Designing a minibinder for a DUF3039 protein

The target is a DUF3039 domain-containing protein from Streptacidiphilus, and the sequence used may be a single domain of it.

Target sequence: MSGYELRAQHEAADPVGRETTRWHVLRQGAFVAMCGYRIDPVADTRPIADVHAIAPECRCLQCWQWWDAVEEVWAEGSPREPEP

Starting binder, 94 residues: NPELERRLRAAKMRLALKMMIEFRERLIEAPHSEMHRMLEELYRQIEGLIPEEIRRALRELIEKSRKMSSQEIINAFKRIFFRLFRAWRRLRRQ

Folding the sequences together gives this model.
Amino acid sequence: MSGYELRAQHEAADPVGRETTRWHVLRQGAFVAMCGYRIDPVADTRPIADVHAIAPECRCLQCWQWWDAVEEVWAEGSPREPEP
Amino acid sequence: NPELERRLRAAKMRLALKMMIEFRERLIEAPHSEMHRMLEELYRQIEGLIPEEIRRALRELIEKSRKMSSQEIINAFKRIFFRLFRAWRRLRRQ
């Protein structure tokens, strides 16, 4: 689990200028997320331990698809529940 | 012992999945000109760990990769990875 981190992408949600945050999963120090997005070098960072605390609507779906698989593959002893 | 054989197959597939995760992180940063060679090297490392279905899919990707964009290669690799991942999950759920 160590060696990964969460990085923010701030997006406008619509023309009225609302800012939204999309969180991505990356290897620590990398500038390309698991989904292929190139992260801004100054983007906000959170530890990977926060992965389950990110609101579902703020998650990059491709990053979380990859992360769920990574987490299950690296875990030993038990399979994880199937995804919905 | 059939149980030990099943567990060995699952362990091999898990090792291949770990290698594919680490490989994918190099693949997405690689120049297109290197991707064919990188895929061949990965295949050589994992061909003995994965089912025939997955071997065929990887060989097809390698053969087609010279006519594919970087993004198409990455997307195809992702599909193959998740096929193996699901097969591994099913095998473990015995």
């Amino acid at each position: 689990m160590s060696g990964y981190e969460l990085r923010a992408q701030h997006e406008a949600a619509d023309p009225v200028g609302r800012e939204t945050t999309r969180w991505h999963v990356l290897r620590q120090g990398a500038f390309v997320a698991m989904c292929g997005y190139r992260i801004d070098p100054v983007a906000d960072t959170r530890p990977i331990a926060d992965v389950h605390a990110i609101a579902p609507e703020c998650r990059c779906l491709q990053c979380w698809q990859w992360w769920d698989a990574v987490e299950e593959v690296w875990a030993e002893g038990s399979p994880r529940e199937p995804e919905p | 012992n059939p149980e030990l054989e099943r567990r060995l197959r699952a362990a091999k597939m898990r090792l291949a999945l770990k290698m594919m995760i680490e490989f994918r992180e190099r693949l997405i940063e690689a120049p297109h000109s290197e991707m064919h060679r990188m895929l061949e090297e990965l295949y050589r490392q994992i061909e003995g760990l994965i089912p025939e279905e997955i071997r065929r899919a990887l060989r097809e990707l390698i053969e087609k990769s010279r006519k594919m964009s970087s993004q198409e290669i990455i997307n195809a690799f992702k599909r193959i990875f998740f096929r193996l991942f699901r097969a591994w999950r099913r095998l473990r759920r015995q």

The target's site combines a helical face, bearing Gln65, Trp66, Ala69, Val70, Glu72, Val73 and Trp74, with a loop around Val32 and Met34 and the strand residues Tyr4 and Arg27. The binder meets it with helices 1 and 4. However plausible they look, all structures and binding effects here are computed, not measured.

Each mutant is made from the parent sequence, the best binder so far, and compared with it. Mutations are always in the binder.

Is Phe81→Tyr predicted to be favourable or unfavourable for binding? Neither; it looks neutral. Phe81, on helix 4, rests against the target's Trp66 and Ala69. Tyrosine keeps Trp66 but leaves Ala69, while the binder's Ile21 trades the target's Val73 for Trp66 and Trp74. These shifts may cancel out, and the parent stays.

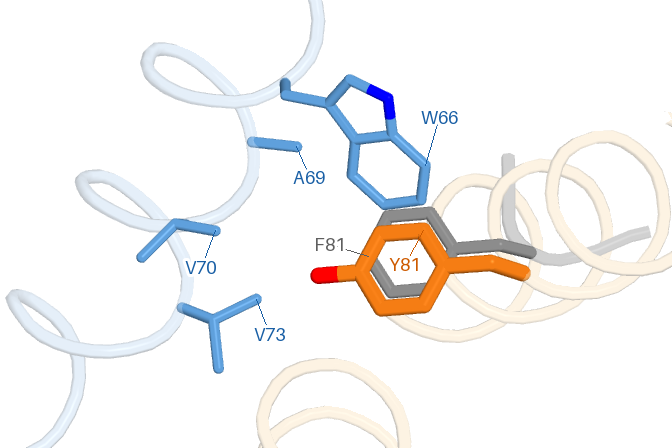
Phe81→Tyr near Trp66 and Ala69, with the old side chain gray, the new one orange and the target's residues blue. Each close-up shows one of several predicted models, with close polar atoms joined by dashes; the text follows the consensus of the predictions, so the two can differ.

Is Arg24→Gln modelled as affinity-enhancing, affinity-reducing or affinity-neutral? Affinity-enhancing. Arg24, on helix 1, hydrogen-bonds to the backbone of the target's Met34 and lies against Met34 and Trp66. Glutamine keeps the bond and the Trp66 contact, and the binder's Ile28 now reaches Met34. A smaller, uncharged side chain probably makes the same bond at less cost in this greasy spot. This mutant becomes the parent.

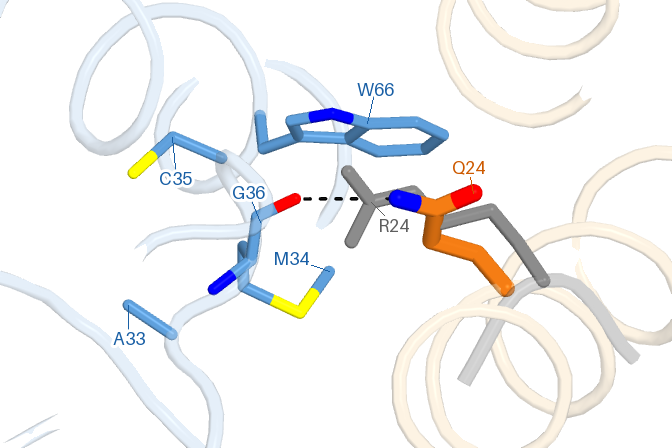
Arg24→Gln beside the target's Met34 and Trp66.

Does Lys18→Arg sacrifice predicted binding strength? No, strength is preserved. Lys18, on helix 1, lies across the target's Val73 and Trp74, whereas arginine meets only Val73. Both are long and positive, and the lost contact seems to matter little. Lysine stays.

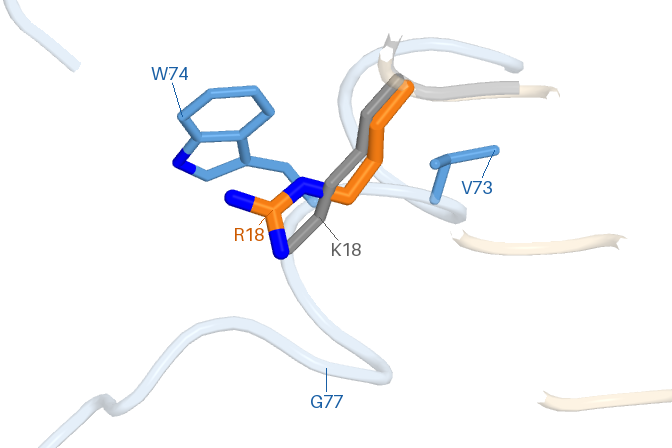
Lys18→Arg near the target's Val73 and Trp74.

How does Arg92→Gln change modelled binding? It leaves binding as is. Arg92, at the end of helix 4, forms salt bridges with the target's Glu72 and Glu76, while glutamine makes no lasting contact. Charge pairs at an interface's edge often add little because water competes for them, which may apply here. The parent is unchanged.

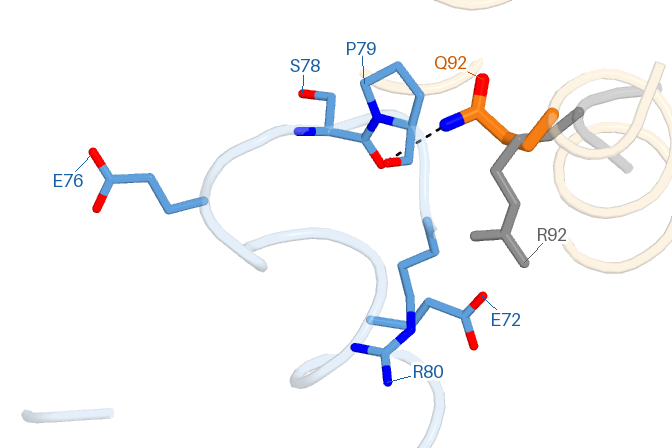
Arg92→Gln near the target's Glu72 and Glu76.

Does Ile21→His compromise predicted binding relative to the parent? Yes, it compromises it. Ile21, midway along helix 1, nestles against the target's Val70 and Val73. Histidine hydrogen-bonds to the target's Tyr4 and Trp66 and touches Val70 and Trp74, but loses Val73. The new bonds apparently do not repay placing a polar ring on a hydrophobic patch, so isoleucine is kept.

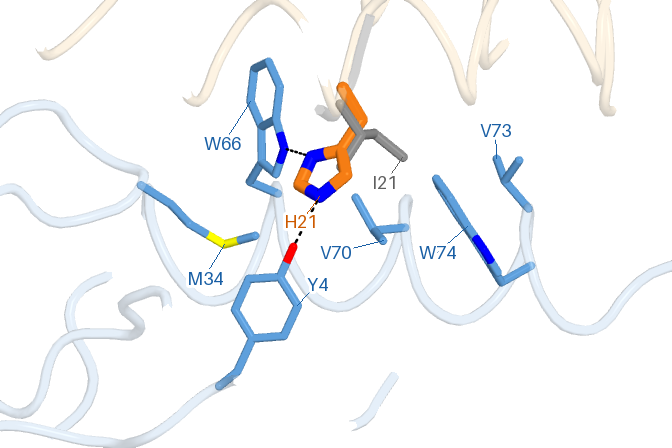
Ile21→His among the target's Tyr4, Trp66, Val70, Val73 and Trp74.

Should we expect Gln24→Asn to boost binding? No, expect a decline. Asparagine has the same amide as glutamine on a chain one carbon shorter. It still touches the target's Trp66 but loses the hydrogen bond to the Met34 backbone. Arginine and glutamine both make that bond, so reach is the likely problem. Gln24 stays.

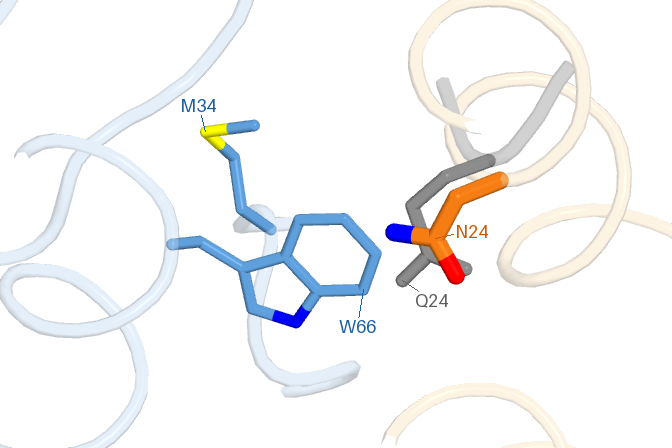
Gln24→Asn beside the target's Met34 and Trp66.

Is Arg93→Ala favourable or unfavourable for computed binding? Neither. Position 93 is next to the binder's last residue, and neither side chain holds on to the target, so there seems little to gain or lose. The parent stands.

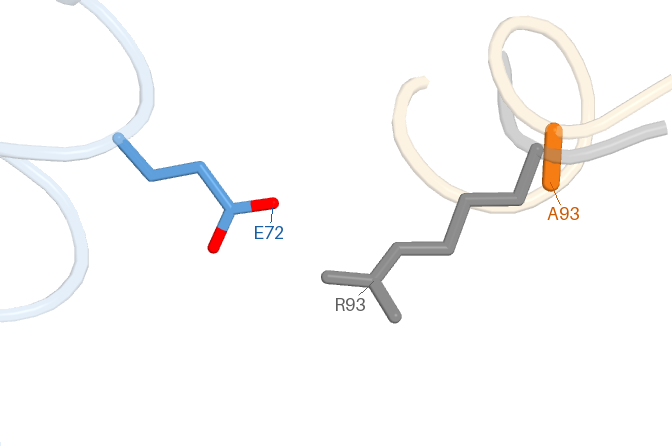
Arg93→Ala with the target's Glu72.

How would you categorise the predicted affinity effect of Arg14→Trp, Glu29→Arg and Arg92→Gly together? Strongly affinity-reducing. On helix 1, Arg14 hydrogen-bonds to the backbone of the target's Val73 and Trp74, and tryptophan keeps only the Val73 bond. Arg29 still touches the target's Val32 but lacks the glutamate's bond to the Phe31 backbone. Gly92 forfeits the salt bridges, though glutamine did so harmlessly. No single mutation can be blamed, and all are discarded.

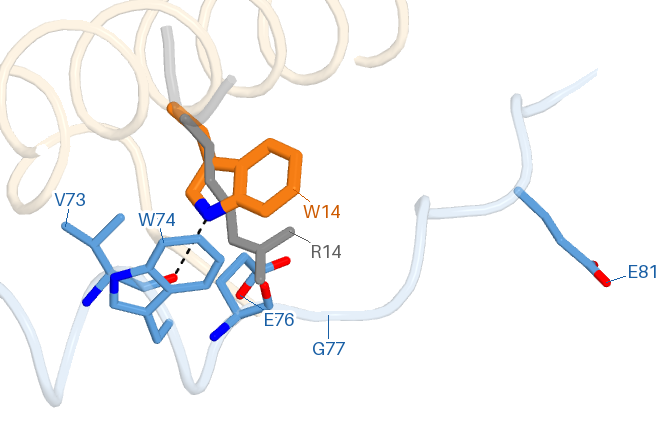
Arg14→Trp near the target's Val73, Trp74 and Glu76.

Does Phe85→Ile sacrifice modelled binding strength? Yes, strength is sacrificed. Phe85, on helix 4, spreads over the target's Ala69, Glu72 and Val73. Isoleucine reaches only Ala69, and the binder's Phe82 slips off the target's Trp66. Isoleucine branches right beside the backbone, a shape that may sit awkwardly in this helix and disturb its neighbours. Phenylalanine remains.

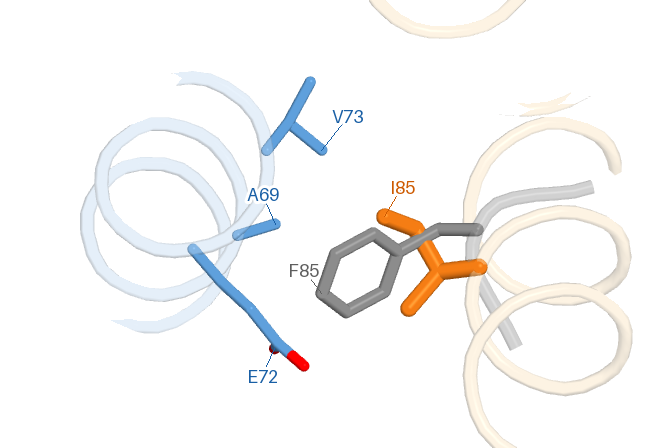
Phe85→Ile facing the target's Ala69, Glu72 and Val73.

What do Gln24→Asp and Phe81→Ser together do to predicted binding? They erode it severely. Asp24 hydrogen-bonds to the target's Trp66 instead of the Met34 backbone, and little Ser81 reaches neither Trp66 nor Ala69. A charge arrives beside the target's tryptophan just as a hydrophobic partner leaves. Either change could be costly, and neither is carried forward.

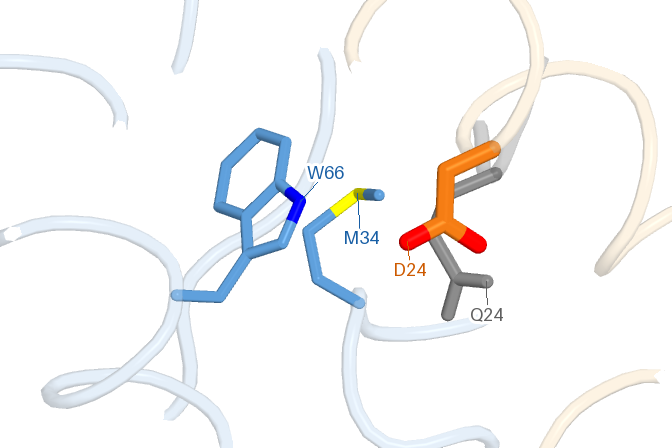
Gln24→Asp beside the target's Met34 and Trp66.

Does Phe82→Glu compromise computed binding? Yes, badly. Phe82, on helix 4, covers the target's Gln65, Trp66 and Ala69, and glutamate holds none of them. Helix 1 also loses its Met34 backbone bond and its contacts with Val32 in the target's loop. A carboxylate is a poor partner for this largely nonpolar surface, and the ring may help seat the whole binder. Phe82 is retained.

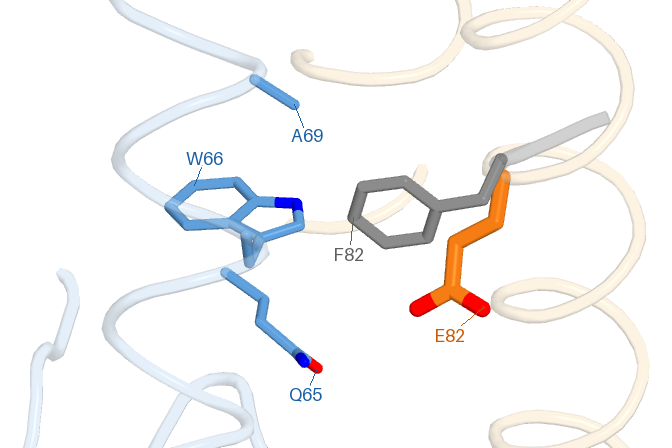
Phe82→Glu facing the target's Gln65, Trp66 and Ala69.

Should we expect Phe81→Tyr to boost binding now that the parent carries Gln24? No, expect a steep decline. This time tyrosine keeps the target's Ala69 and loses Trp66. The binder's Gln24 loses its bond to the target's Met34, and its Lys78 the bond to Gln65. The same mutation was neutral alongside Arg24, which suggests that positions 24 and 81, both bordering Trp66, depend on each other. The parent keeps Phe81.

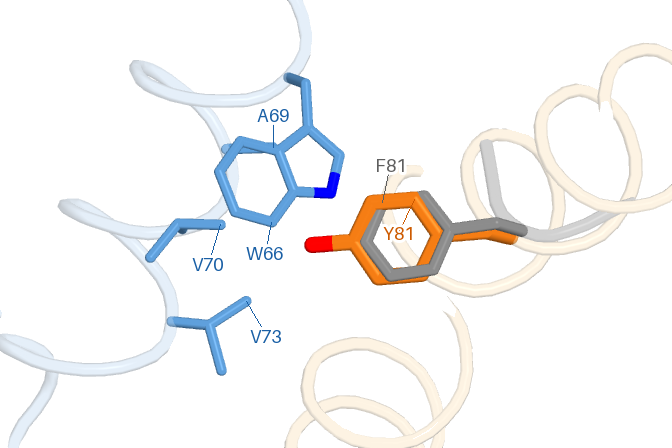
Phe81→Tyr near the target's Trp66, Ala69, Val70 and Val73.

Is the pairing of Arg14→Glu and Phe85→Leu predicted to be favourable or unfavourable? Neither; it looks neutral. Glu14 gives up arginine's backbone bonds and merely grazes the target's Val73, while Leu85 only brushes Ala69, Glu72 and Val73. The contacts do not explain why so little is lost. Leucine may suit the helix better than isoleucine did, but it is not tested alone. The parent stays.

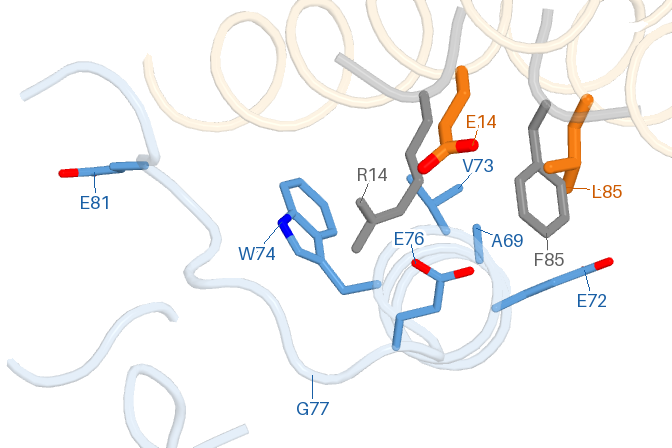
Arg14→Glu and Phe85→Leu near the target's Ala69, Glu72, Val73 and Trp74.

Are Glu22→Arg, Ile28→Val and Asn75→Asp together modelled as enhancing affinity, reducing it or neutral? Affinity-enhancing. On helix 1, position 22 skims the target's Trp74 before and after, while Val28 keeps the target's Val32 and exchanges Met34 for Gly36. On helix 4, Asp75 just reaches the target's Gln62, which asparagine did not. The binder's Gln24 now lies against the target's Met34, and its Gln71 hydrogen-bonds to the Cys35 backbone. The loop may fit more snugly, but the credit cannot be divided. All three mutations enter the parent.

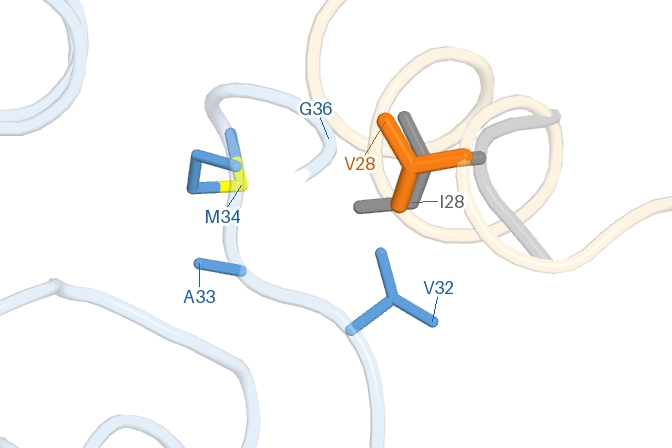
Ile28→Val beside the target's Val32, Met34 and Gly36.

Does Leu8→Ala sacrifice predicted binding strength? No, strength is preserved. Position 8 lies early in helix 1, clear of the target with either side chain, and alanine is comfortable in helices. The parent is unchanged.

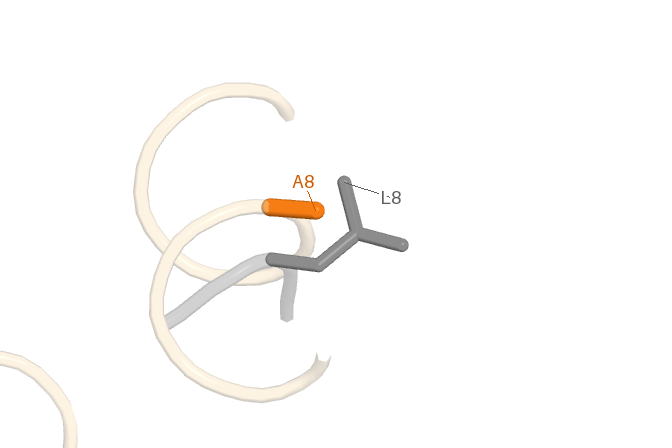
Leu8→Ala, with no target residue close enough to be drawn.

How does Gln71→Ile change computed binding? It erodes it. Gln71, on helix 4, hydrogen-bonds to the backbone of the target's Cys35. Isoleucine has no polar group to do so and falls out of contact, while the binder's Arg14 and Lys18 lose their packing against the target's Val73. The missing bond may be part of the cause, and glutamine stays.

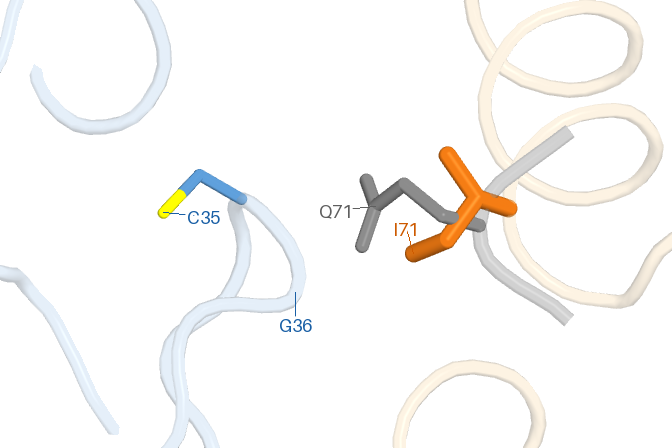
Gln71→Ile near the target's Cys35 and Gly36.

Do Asp75→Leu and Arg92→Ile compromise predicted binding? No, the mutant matches the parent. Leu75 loses the faint touch on the target's Gln62, and Ile92 the salt bridges to Glu72 and Glu76, but the binder's Arg93 and Arg14 pair with those glutamates instead. Gln71's bond to the target's Cys35 also disappears, so that bond alone probably does not explain the previous decline. Neither mutation is kept.

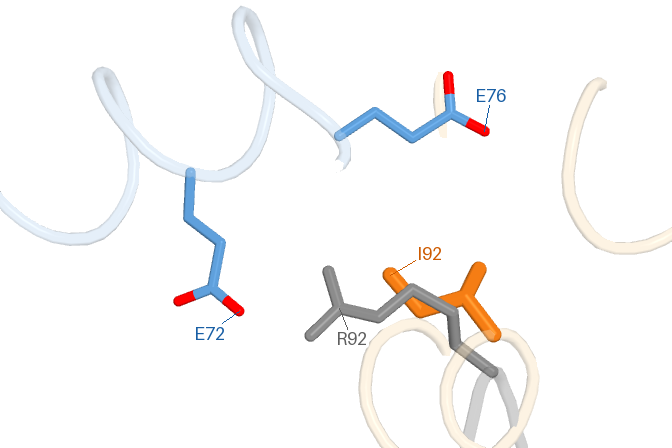
Arg92→Ile near the target's Glu72 and Glu76.

Should we expect Arg14→Asn, Phe85→Leu and Arg92→Pro to boost binding? No, expect no change. Asn14 keeps the backbone bond to the target's Val73 but not Trp74, Leu85 again lightly touches Ala69, Glu72 and Val73, and Pro92 abandons the salt bridges. Proline disrupts helices, but presumably has little to disrupt so near the chain's end. The parent stands.

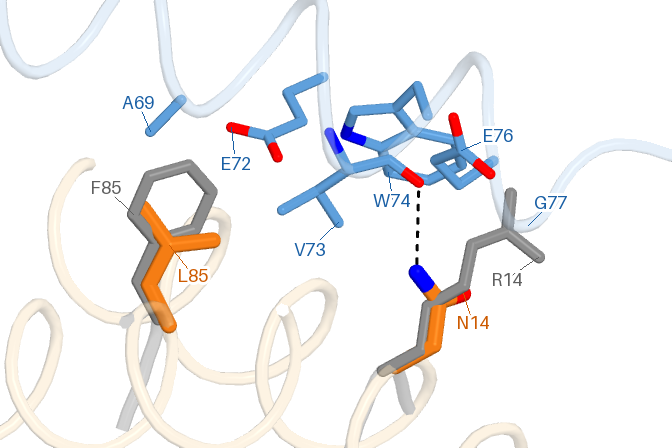
Arg14→Asn and Phe85→Leu near the target's Ala69, Glu72, Val73 and Trp74.

Are Ser70→Arg and Lys78→Ser, both on helix 4, predicted to be favourable or unfavourable? Favourable. Lys78 lies against the target's Gln62 and Trp66 and hydrogen-bonds to Gln65, whereas serine both touches and hydrogen-bonds to Trp66. The binder's Ile21 and Ile74 gain contacts with the target's Trp66 and Gly36, respectively. Ser70 had no contact, and Arg70 comes close to the target's Arg38, a like charge unlikely to help directly. A closer fit around Trp66 is a plausible explanation, though neither mutation is tested alone. Both are kept.

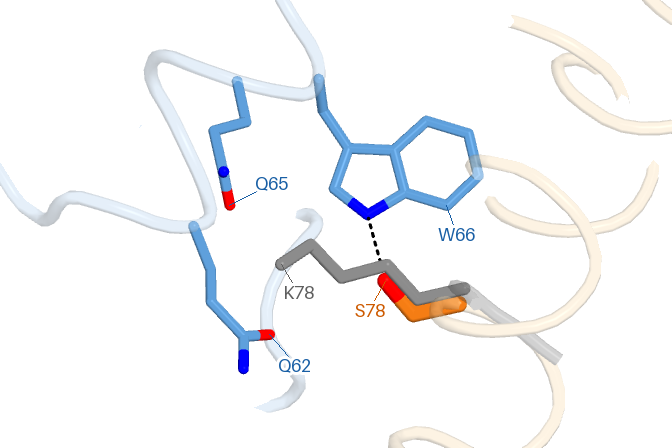
Lys78→Ser near the target's Gln62, Gln65 and Trp66.

That mutant is the best design overall, carrying Glu22→Arg, Arg24→Gln, Ile28→Val, Ser70→Arg, Asn75→Asp and Lys78→Ser. It is predicted to bind far better than the starting binder, and its interface is modelled with confidence.

Final binder: NPELERRLRAAKMRLALKMMIRFQERLVEAPHSEMHRMLEELYRQIEGLIPEEIRRALRELIEKSRKMSRQEIIDAFSRIFFRLFRAWRRLRRQ

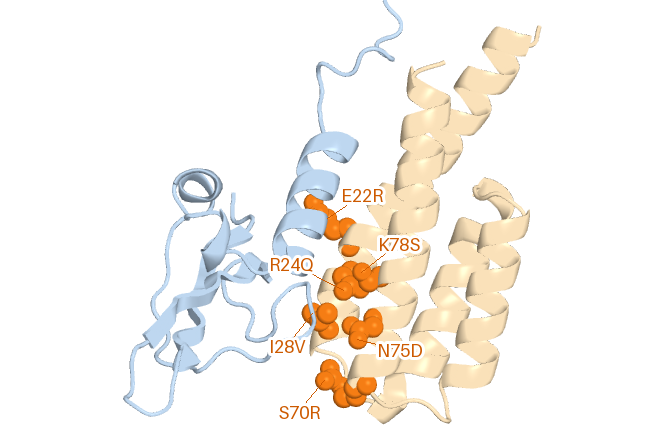
The final complex, with the target pale blue, the binder pale orange and side chains that differ from the start as orange spheres.

What, then, does this target want? The predictions favour a hydrophobic centre over its Trp66, Ala69, Val70 and Val73, supplied by isoleucine at binder position 21 and phenylalanines at 81, 82 and 85. They disfavour histidine at 21, glutamate at 82, isoleucine at 85 and, once Gln24 is present, tyrosine at 81. Leucine at 85 is tolerated in combination with other changes.

Along the target's loop, the predictions favour uncharged polar side chains that can reach its backbone: glutamine at binder position 24 for Met34, rather than the shorter asparagine, and glutamine at 71 for Cys35, rather than isoleucine. The smaller Val28 and Ser78 belong to favoured combinations, though their individual worth is unknown.

At the edges, the binder's Glu25 and Arg89 still pair with the target's Arg27 and Glu72, but neither is varied. Binder positions 8, 92 and 93 look permissive, as does 14 in some combinations. The predictions favour protecting the hydrophobic centre and fitting the loop closely over adding hydrogen bonds at the centre's expense.